Engineer: The target is Cox17, the cytochrome c oxidase copper chaperone from Pezizomycotina: MSLPAFTSISTALNSSTSSPAESSSKPKPCCVCKTEKAARDDCMLFSKSDDAAQQECRPLVEQYKSCMAGFGFKI

The starting minibinder is: SSKESIEEEVERIKERLFRRFMRQQAKDPEPDEEELKEEARRFRKRLEQEVKDIPGAEEKAKLSFEEFRRRYRKYRKQ

The two are predicted to dock like this:
Amino acid sequence: MSLPAFTSISTALNSSTSSPAESSSKPKPCCVCKTEKAARDDCMLFSKSDDAAQQECRPLVEQYKSCMAGFGFKI
Amino acid sequence: SSKESIEEEVERIKERLFRRFMRQQAKDPEPDEEELKEEARRFRKRLEQEVKDIPGAEEKAKLSFEEFRRRYRKYRKQ
Repeated sequence: MSLPAFTSISTALNSSTSSPAESSSKPKPCCVCKTEKAARDDCMLFSKSDDAAQQECRPLVEQYKSCMAGFGFKI
Repeated sequence: SSKESIEEEVERIKERLFRRFMRQQAKDPEPDEEELKEEARRFRKRLEQEVKDIPGAEEKAKLSFEEFRRRYRKYRKQ
């Protein structure tokens, strides 16, 4: 019941000026695909060399990119 | 040569790891502070592993979150 008088909360007074979905619990790029990002970053940092990282971590980079694309974020 | 200090060697390791790390991170959307703290923890863990075989480098390899964030932003703007 978005009831009584105060229901016009969204009198658009705060950063919630954006659409409702985005203001409430919208996913942010920093906050989605965390598992995929963690896997990529671990692989990139813990590889033996830059060349190994680029080759061995390619699938993880693509996995994270695909996950982000599913949320509409281009990386 | 004996002119290179442990501090200089550790700094070179930090820069190399940062370059590798930022190669992918620069393509990412801007992280918020919580995500950046997680990345800093990950980076420090790797740096500790890199220097664990270097006596005396462990203390020099410490990296505050503020220093990590400063370097992260510098690399990202390049």

Analyst: All structures and binding effects here are computed predictions, with no laboratory measurement behind them.

Engineer: What does Glu8Ala/Gln24Val/Glu39Met/Gln49Glu do to the binder?

Analyst: It is predicted to boost binding and becomes the template. In the binder's first helix, Val24 packs against target Arg40 and Met44 as glutamine did, losing Val61 but adding a backbone hydrogen bond to Arg40. In the second helix, Met39 gives up a salt bridge to target Lys37 but removes a negative charge beside target Asp41. Either could help. Ala8 and Glu49 make no lasting contact.

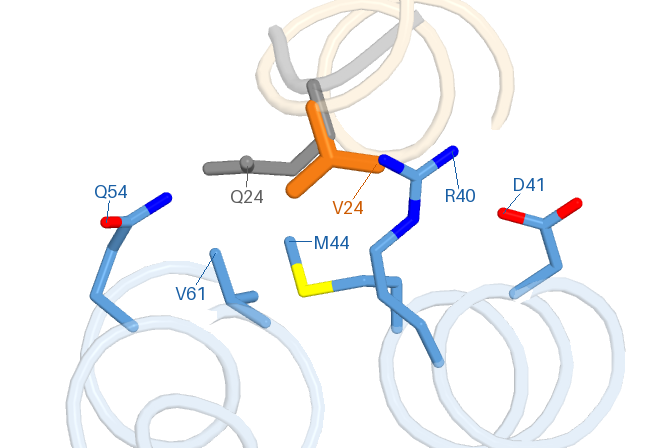
Gln24Val beside target Arg40, Met44 and Val61, with the old side chain gray, the new one orange and the target blue. The close-ups each come from a single predicted structure, whose polar contacts are dashed; some don't hold up in repeat predictions, and the text doesn't count them.

Engineer: And Arg20Tyr/Val24Leu/Gln25Asp/Asp32Thr?

Analyst: This is predicted to diminish binding sharply, leaving no reliable pose. Binder Arg20 forms a salt bridge with target Asp50 and hydrogen bonds to the backbone of Met44 and Ser47, a network tyrosine cannot reproduce. Asp25 would also put a negative charge beside target Asp41. Both are plausible causes.

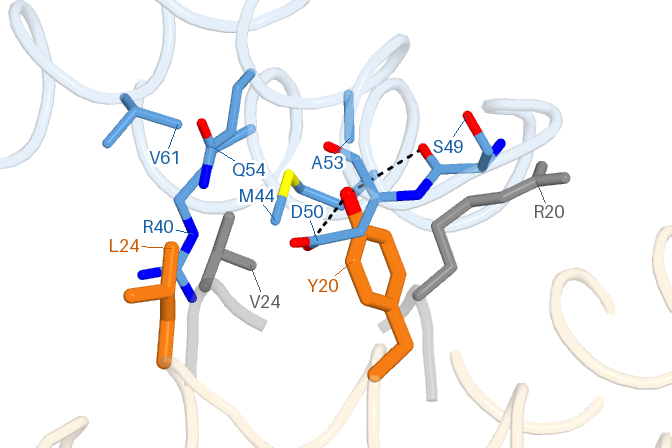
Arg20Tyr and Val24Leu near target Arg40, Met44 and Asp50.

Engineer: How about Arg16Gln/Asp28Ala?

Analyst: Again the mutations are predicted to diminish binding greatly, with no dependable complex. Binder Arg16 only grazes target Asp50, whereas Asp28, in the loop after the first helix, pairs with target Arg40. Losing that salt bridge is the likelier cause.

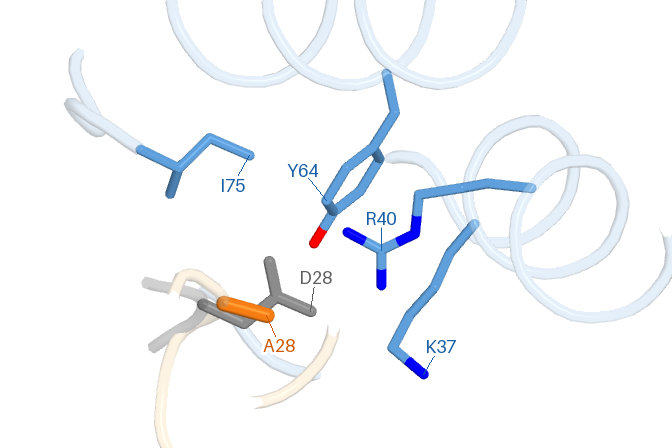
Asp28Ala with target Lys37, Arg40 and Tyr64.

Engineer: What about Pro31Glu alone?

Analyst: It is predicted to diminish binding. Light contact shifts from target Cys30 to Lys37, without a salt bridge, and binder Glu35 stops packing against Lys37. Proline's rigidity may help hold this loop in place.

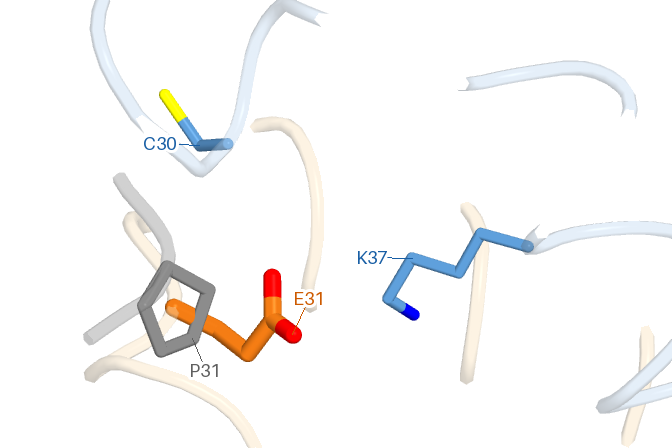
Pro31Glu near target Cys30 and Lys37.

Engineer: What happens with Val24Gln/Asp32Met/Glu35Phe/Arg46Met?

Analyst: The variant is predicted to diminish binding severely and has no convincing pose. Phenylalanine cannot keep binder Glu35's salt bridge to target Lys37, nor can methionine's side chain hydrogen bond to the backbone of target Leu45. Those losses seem more suspect than Gln24, which the starting design accommodates.

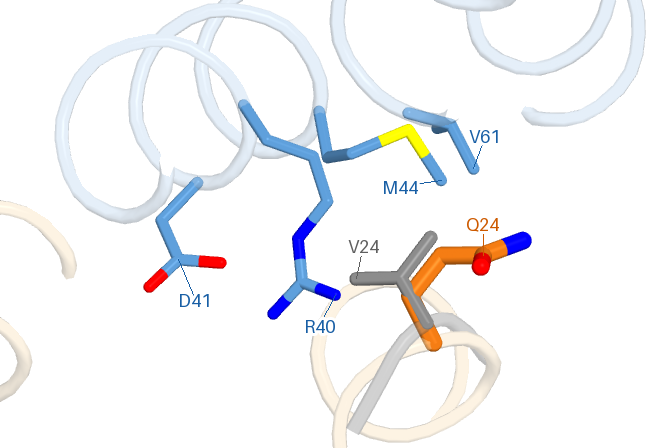
Val24Gln among target Arg40, Met44 and Val61.

Engineer: And Leu17Met/Arg23Lys/Asp32Gln/Arg46Ile?

Analyst: These are predicted to diminish binding. Binder Ile46 still packs against target Leu45 and Phe46 but loses arginine's hydrogen bond. Met17 rests more fully on target Leu45, while Lys23 and Gln32 only brush the target. Binder residues 20, 24 and 25 also lose hydrogen bonds, so packing apparently fails to compensate.

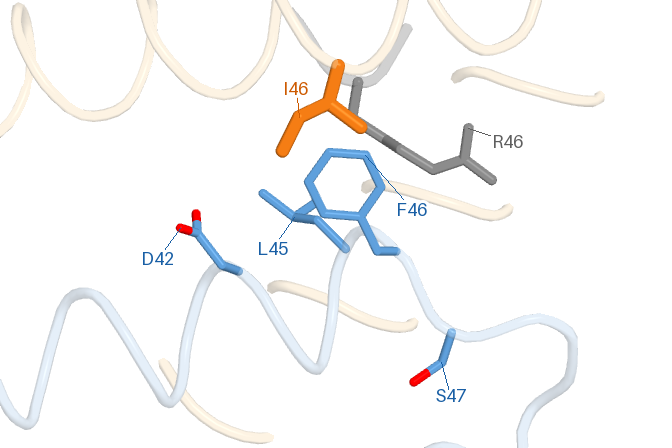
Arg46Ile beside target Leu45 and Phe46.

Engineer: Does Phe21Tyr/Phe43His change anything?

Analyst: It is predicted to leave binding about the same, so the template stays. Binder Tyr21 keeps its packing and hydrogen bonds to target Asp41, but binder Gln25 loses its bonds to Asp41 and Arg40, and His43 makes less contact with target Leu45. Gains and losses may cancel.

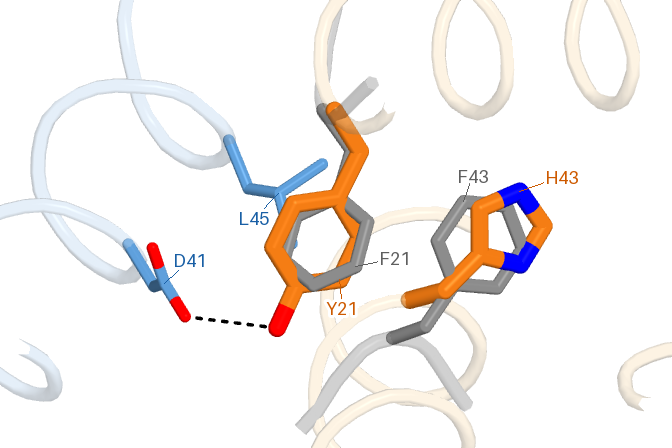
Phe21Tyr and Phe43His with target Asp41 and Leu45.

Engineer: What of Arg20Ser/Lys27Ile/Pro29Tyr/Arg42Phe?

Analyst: The combination is predicted to diminish binding drastically, and no clear pose emerges. It removes the arginines that pair with target Asp50 and Asp42. It also replaces binder Pro29, which nestles against the target's own Pro29 and Met68, and Lys27, which lies on target Ile75. The blame cannot be divided.

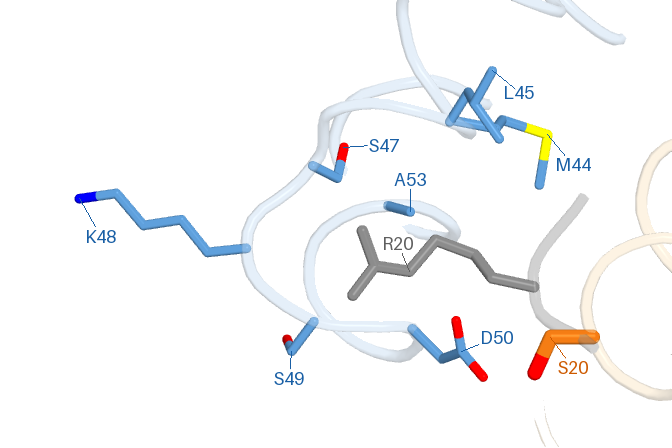
Arg20Ser near target Met44, Ser47 and Asp50.

Engineer: How does Arg16Leu/Glu30Gly/Pro31Phe/Asp32Asn fare?

Analyst: It is predicted to diminish binding. Binder Phe31 gains packing against target Cys30 and Lys37, but Leu16 and Gly30 lose their light contacts and Asn32 only skims Cys30. As with Pro31Glu, binder Glu35 stops packing against Lys37, again suggesting that proline supports the loop.

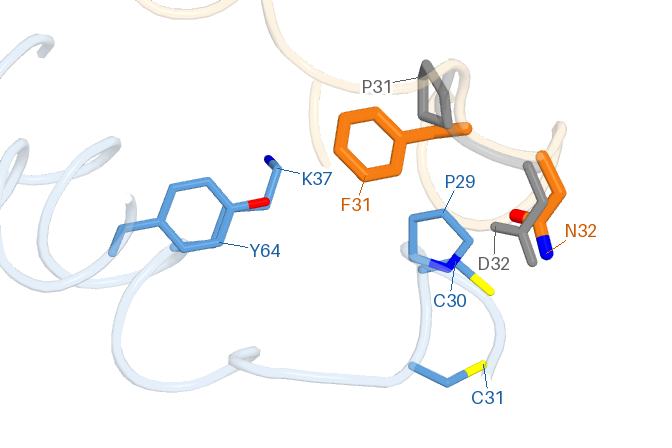
Pro31Phe and Asp32Asn beside target Cys30 and Lys37.

Engineer: And Asp28Glu?

Analyst: That is predicted to diminish binding. Glutamate keeps the salt bridge to target Arg40 and reaches Tyr64 and Ile75, yet binder Val24 and Gln25 lose their hydrogen bonds to Arg40. The extra methylene probably disturbs the geometry around that arginine.

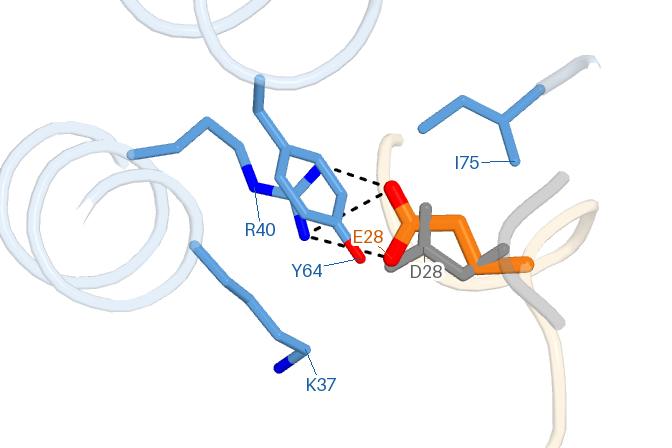
Asp28Glu with target Arg40, Tyr64 and Ile75.

Engineer: What does Lys27Gly do?

Analyst: This mutation is predicted to boost binding and enters the template. Lysine packs against target Ile75, whereas glycine hardly reaches it, so contacts don't explain the gain. Glycine may let the binder's loop turn more easily.

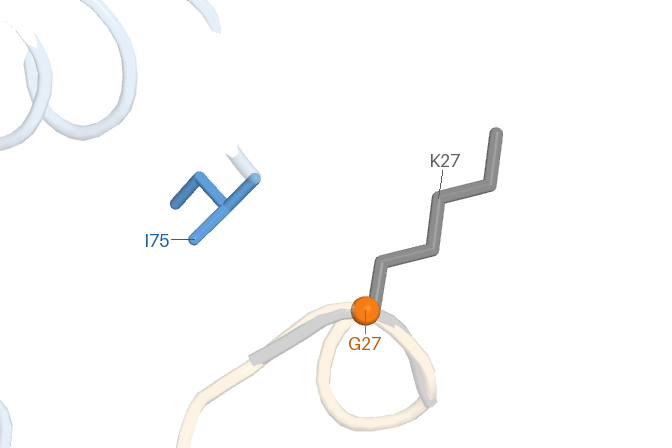
Lys27Gly next to target Ile75.

Engineer: How about Leu17Tyr/Glu30Pro/Glu38Ser/Glu48Arg?

Analyst: Together they are predicted to boost binding, and all carry forward. Binder Tyr17 and Pro30 graze target Leu45 and Cys30, respectively, as their predecessors did, while Ser38 and Arg48 have no steady partner. Binder Gln25 gains a hydrogen bond to target Lys37, though Phe43 loosens from target Leu45. A stiffer loop or less negative charge might contribute.

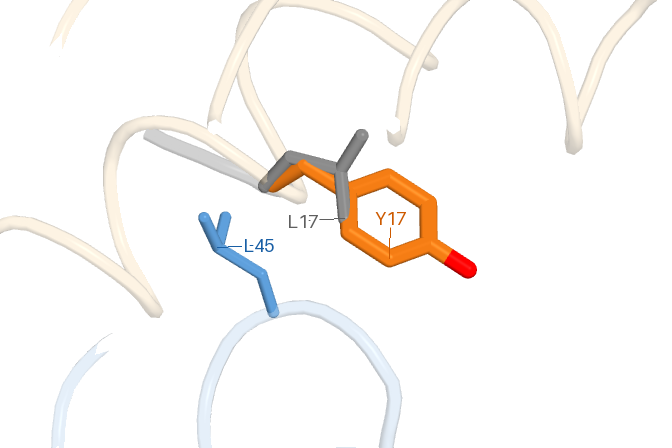
Leu17Tyr beside target Leu45.

Engineer: And Arg16Ala/Arg20Trp/Phe43Glu/Arg46Met?

Analyst: This set is predicted to diminish binding steeply, with no trustworthy pose. Binder Arg20 and Arg46 both hydrogen bond to the target's backbone, and the replacements probably cannot maintain that network. Glu43 would also bring a charge near the hydrophobic target Leu45.

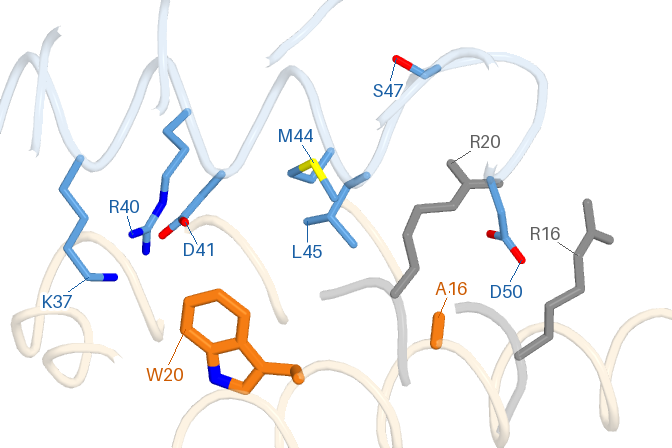
Arg20Trp and Arg16Ala, overlaid on the template's pose, near target Met44, Ser47 and Asp50.

Engineer: What about Lys3Pro/Arg73Glu?

Analyst: Binding is predicted to stay essentially unchanged, and the template is retained. These positions, in the binder's first and third helices, make no steady target contact before or after.

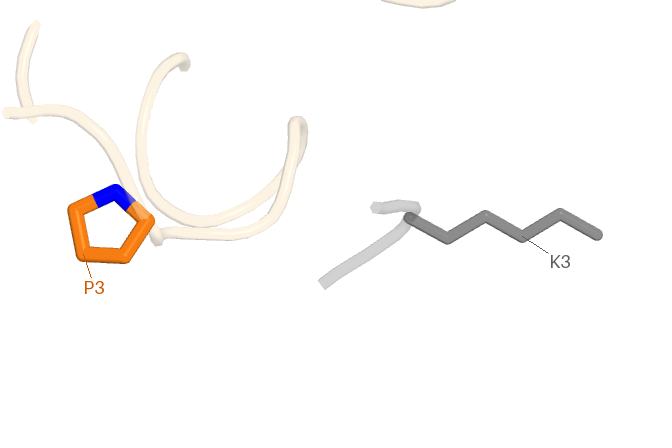
Lys3Pro, with the old binder overlaid on the new pose and no target residue close enough to draw.

Engineer: What comes of Arg20Ala/Arg23His/Val24Ala/Pro29Ala?

Analyst: It is predicted to diminish binding heavily, leaving the pose uncertain. Alanine removes binder Arg20's polar network and shrinks the side chains facing target Met44 and Met68. Every Arg20 replacement has fared this way, though always alongside other mutations.

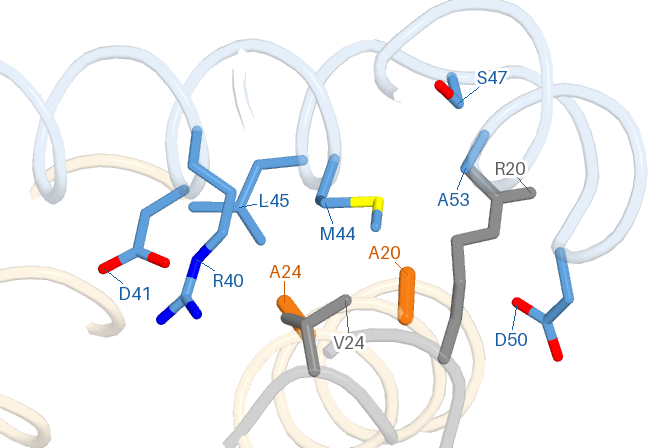
Arg20Ala and Val24Ala near target Arg40, Met44 and Asp50.

Engineer: And Tyr17Leu/Ala26Glu/Glu50Val/Lys77Ala?

Analyst: This variant is predicted to boost binding and takes over as the template. The restored binder Leu17 packs against target Leu45, which tyrosine only brushed. That hydrophobic fit may help, though the other mutations, which make no steady contact, could act indirectly.

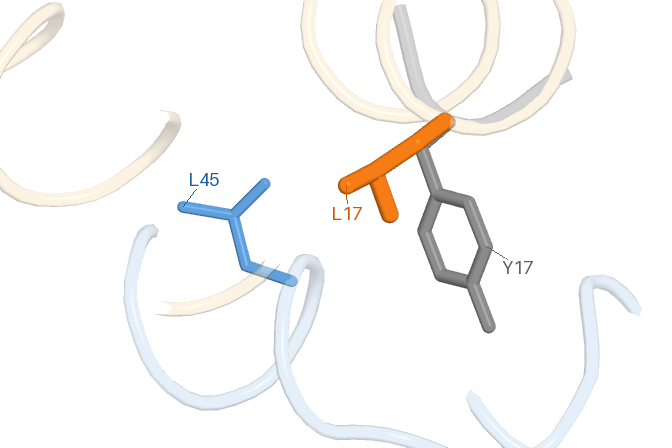
Tyr17Leu beside target Leu45.

Engineer: What does Val51Ala/Lys60Tyr bring?

Analyst: The pair is predicted to boost binding and joins the template. Neither position, in the binder's second helix and the following loop, holds a target contact, but binder Phe43 regains its packing against target Leu45. A subtle shift in the fold is one possible explanation.

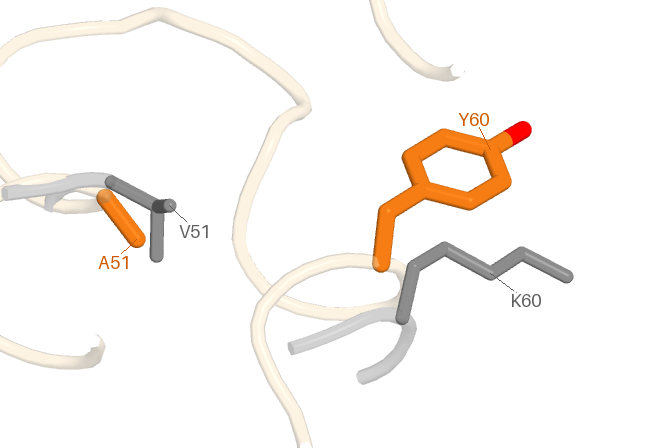
Val51Ala and Lys60Tyr, with no target residue close enough to draw.

Engineer: How about Asp28Leu/Arg46Phe?

Analyst: These are predicted to diminish binding dramatically, with no credible pose. Leucine cannot form the salt bridge to target Arg40, and phenylalanine's ring cannot replace arginine's hydrogen bond to the backbone of target Leu45. Either loss could matter.

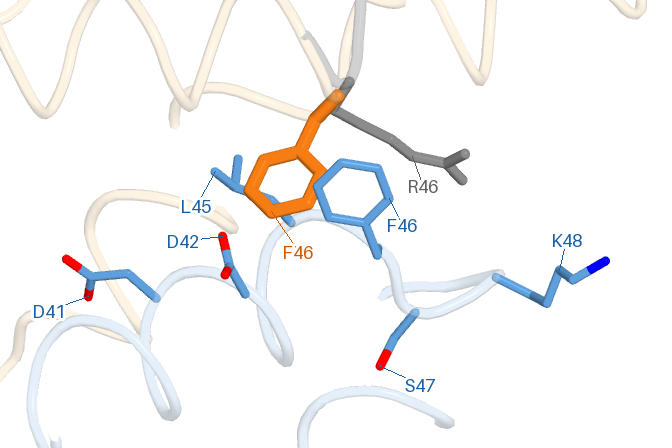
Arg46Phe, overlaid on the template's pose, near target Leu45 and Phe46.

Engineer: And Phe21Val?

Analyst: It is predicted to diminish binding. Valine packs against target Met44 and Leu45 but no longer covers Asp41. Binder Gln25 loses hydrogen bonds to target Lys37 and Arg40, and binder Asp32 leaves target Cys30, despite small gains at binder Arg20 and Arg46. The aromatic ring probably helps seat the helix.

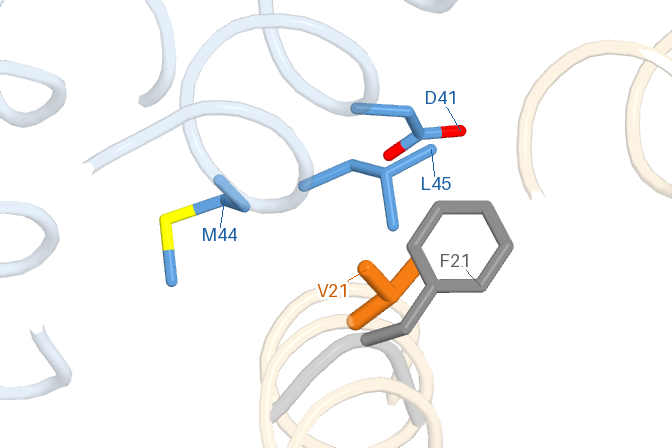
Phe21Val with target Asp41, Met44 and Leu45.

Engineer: Which design is best overall?

Analyst: The template that took up Val51Ala/Lys60Tyr. It is predicted to bind far better than the start, with a confidently modelled interface: SSKESIEAEVERIKERLFRRFMRVQEGDPPPDEEELKSMARRFRKRLREVAKDIPGAEEYAKLSFEEFRRRYRKYRAQ

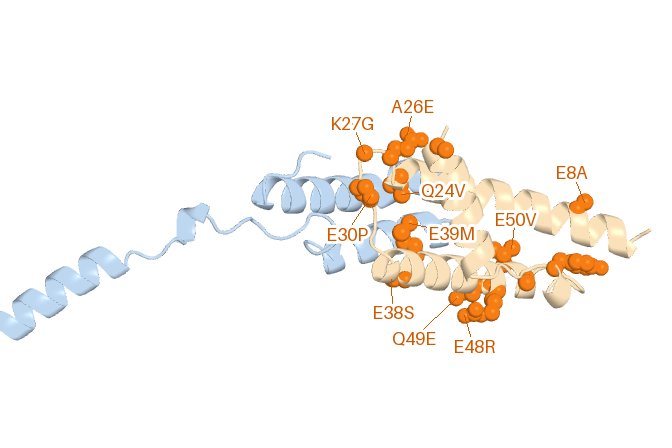
The final complex, with the target pale blue, the binder pale orange and side chains that differ from the start as orange spheres.

Engineer: So what does this target want from a binder?

Analyst: The predictions favor charged side chains matched to the target's own: binder Arg20 with target Asp50 and the nearby backbone, Asp28 with Arg40, Glu35 with Lys37, and Arg42 with Asp42. Binder Gln25 hydrogen bonds to target Lys37, Arg40 and Asp41, while binder Arg46 combines a backbone hydrogen bond with packing on target Leu45 and Phe46.

They also favor hydrophobic cover for target Leu45 from binder Leu17, Phe21 and Phe43, and a compact Val24 against target Met44. In the binder's loop, they prefer glycine at 27 and proline at 31, with Pro29 resting on target Met68.

Avoid lengthening binder Asp28, shrinking Phe21 to valine, or trading the charged contacts for hydrophobic bulk, though that last warning rests on combined mutations. Added packing is not predicted to pay when it costs the surrounding hydrogen bonds.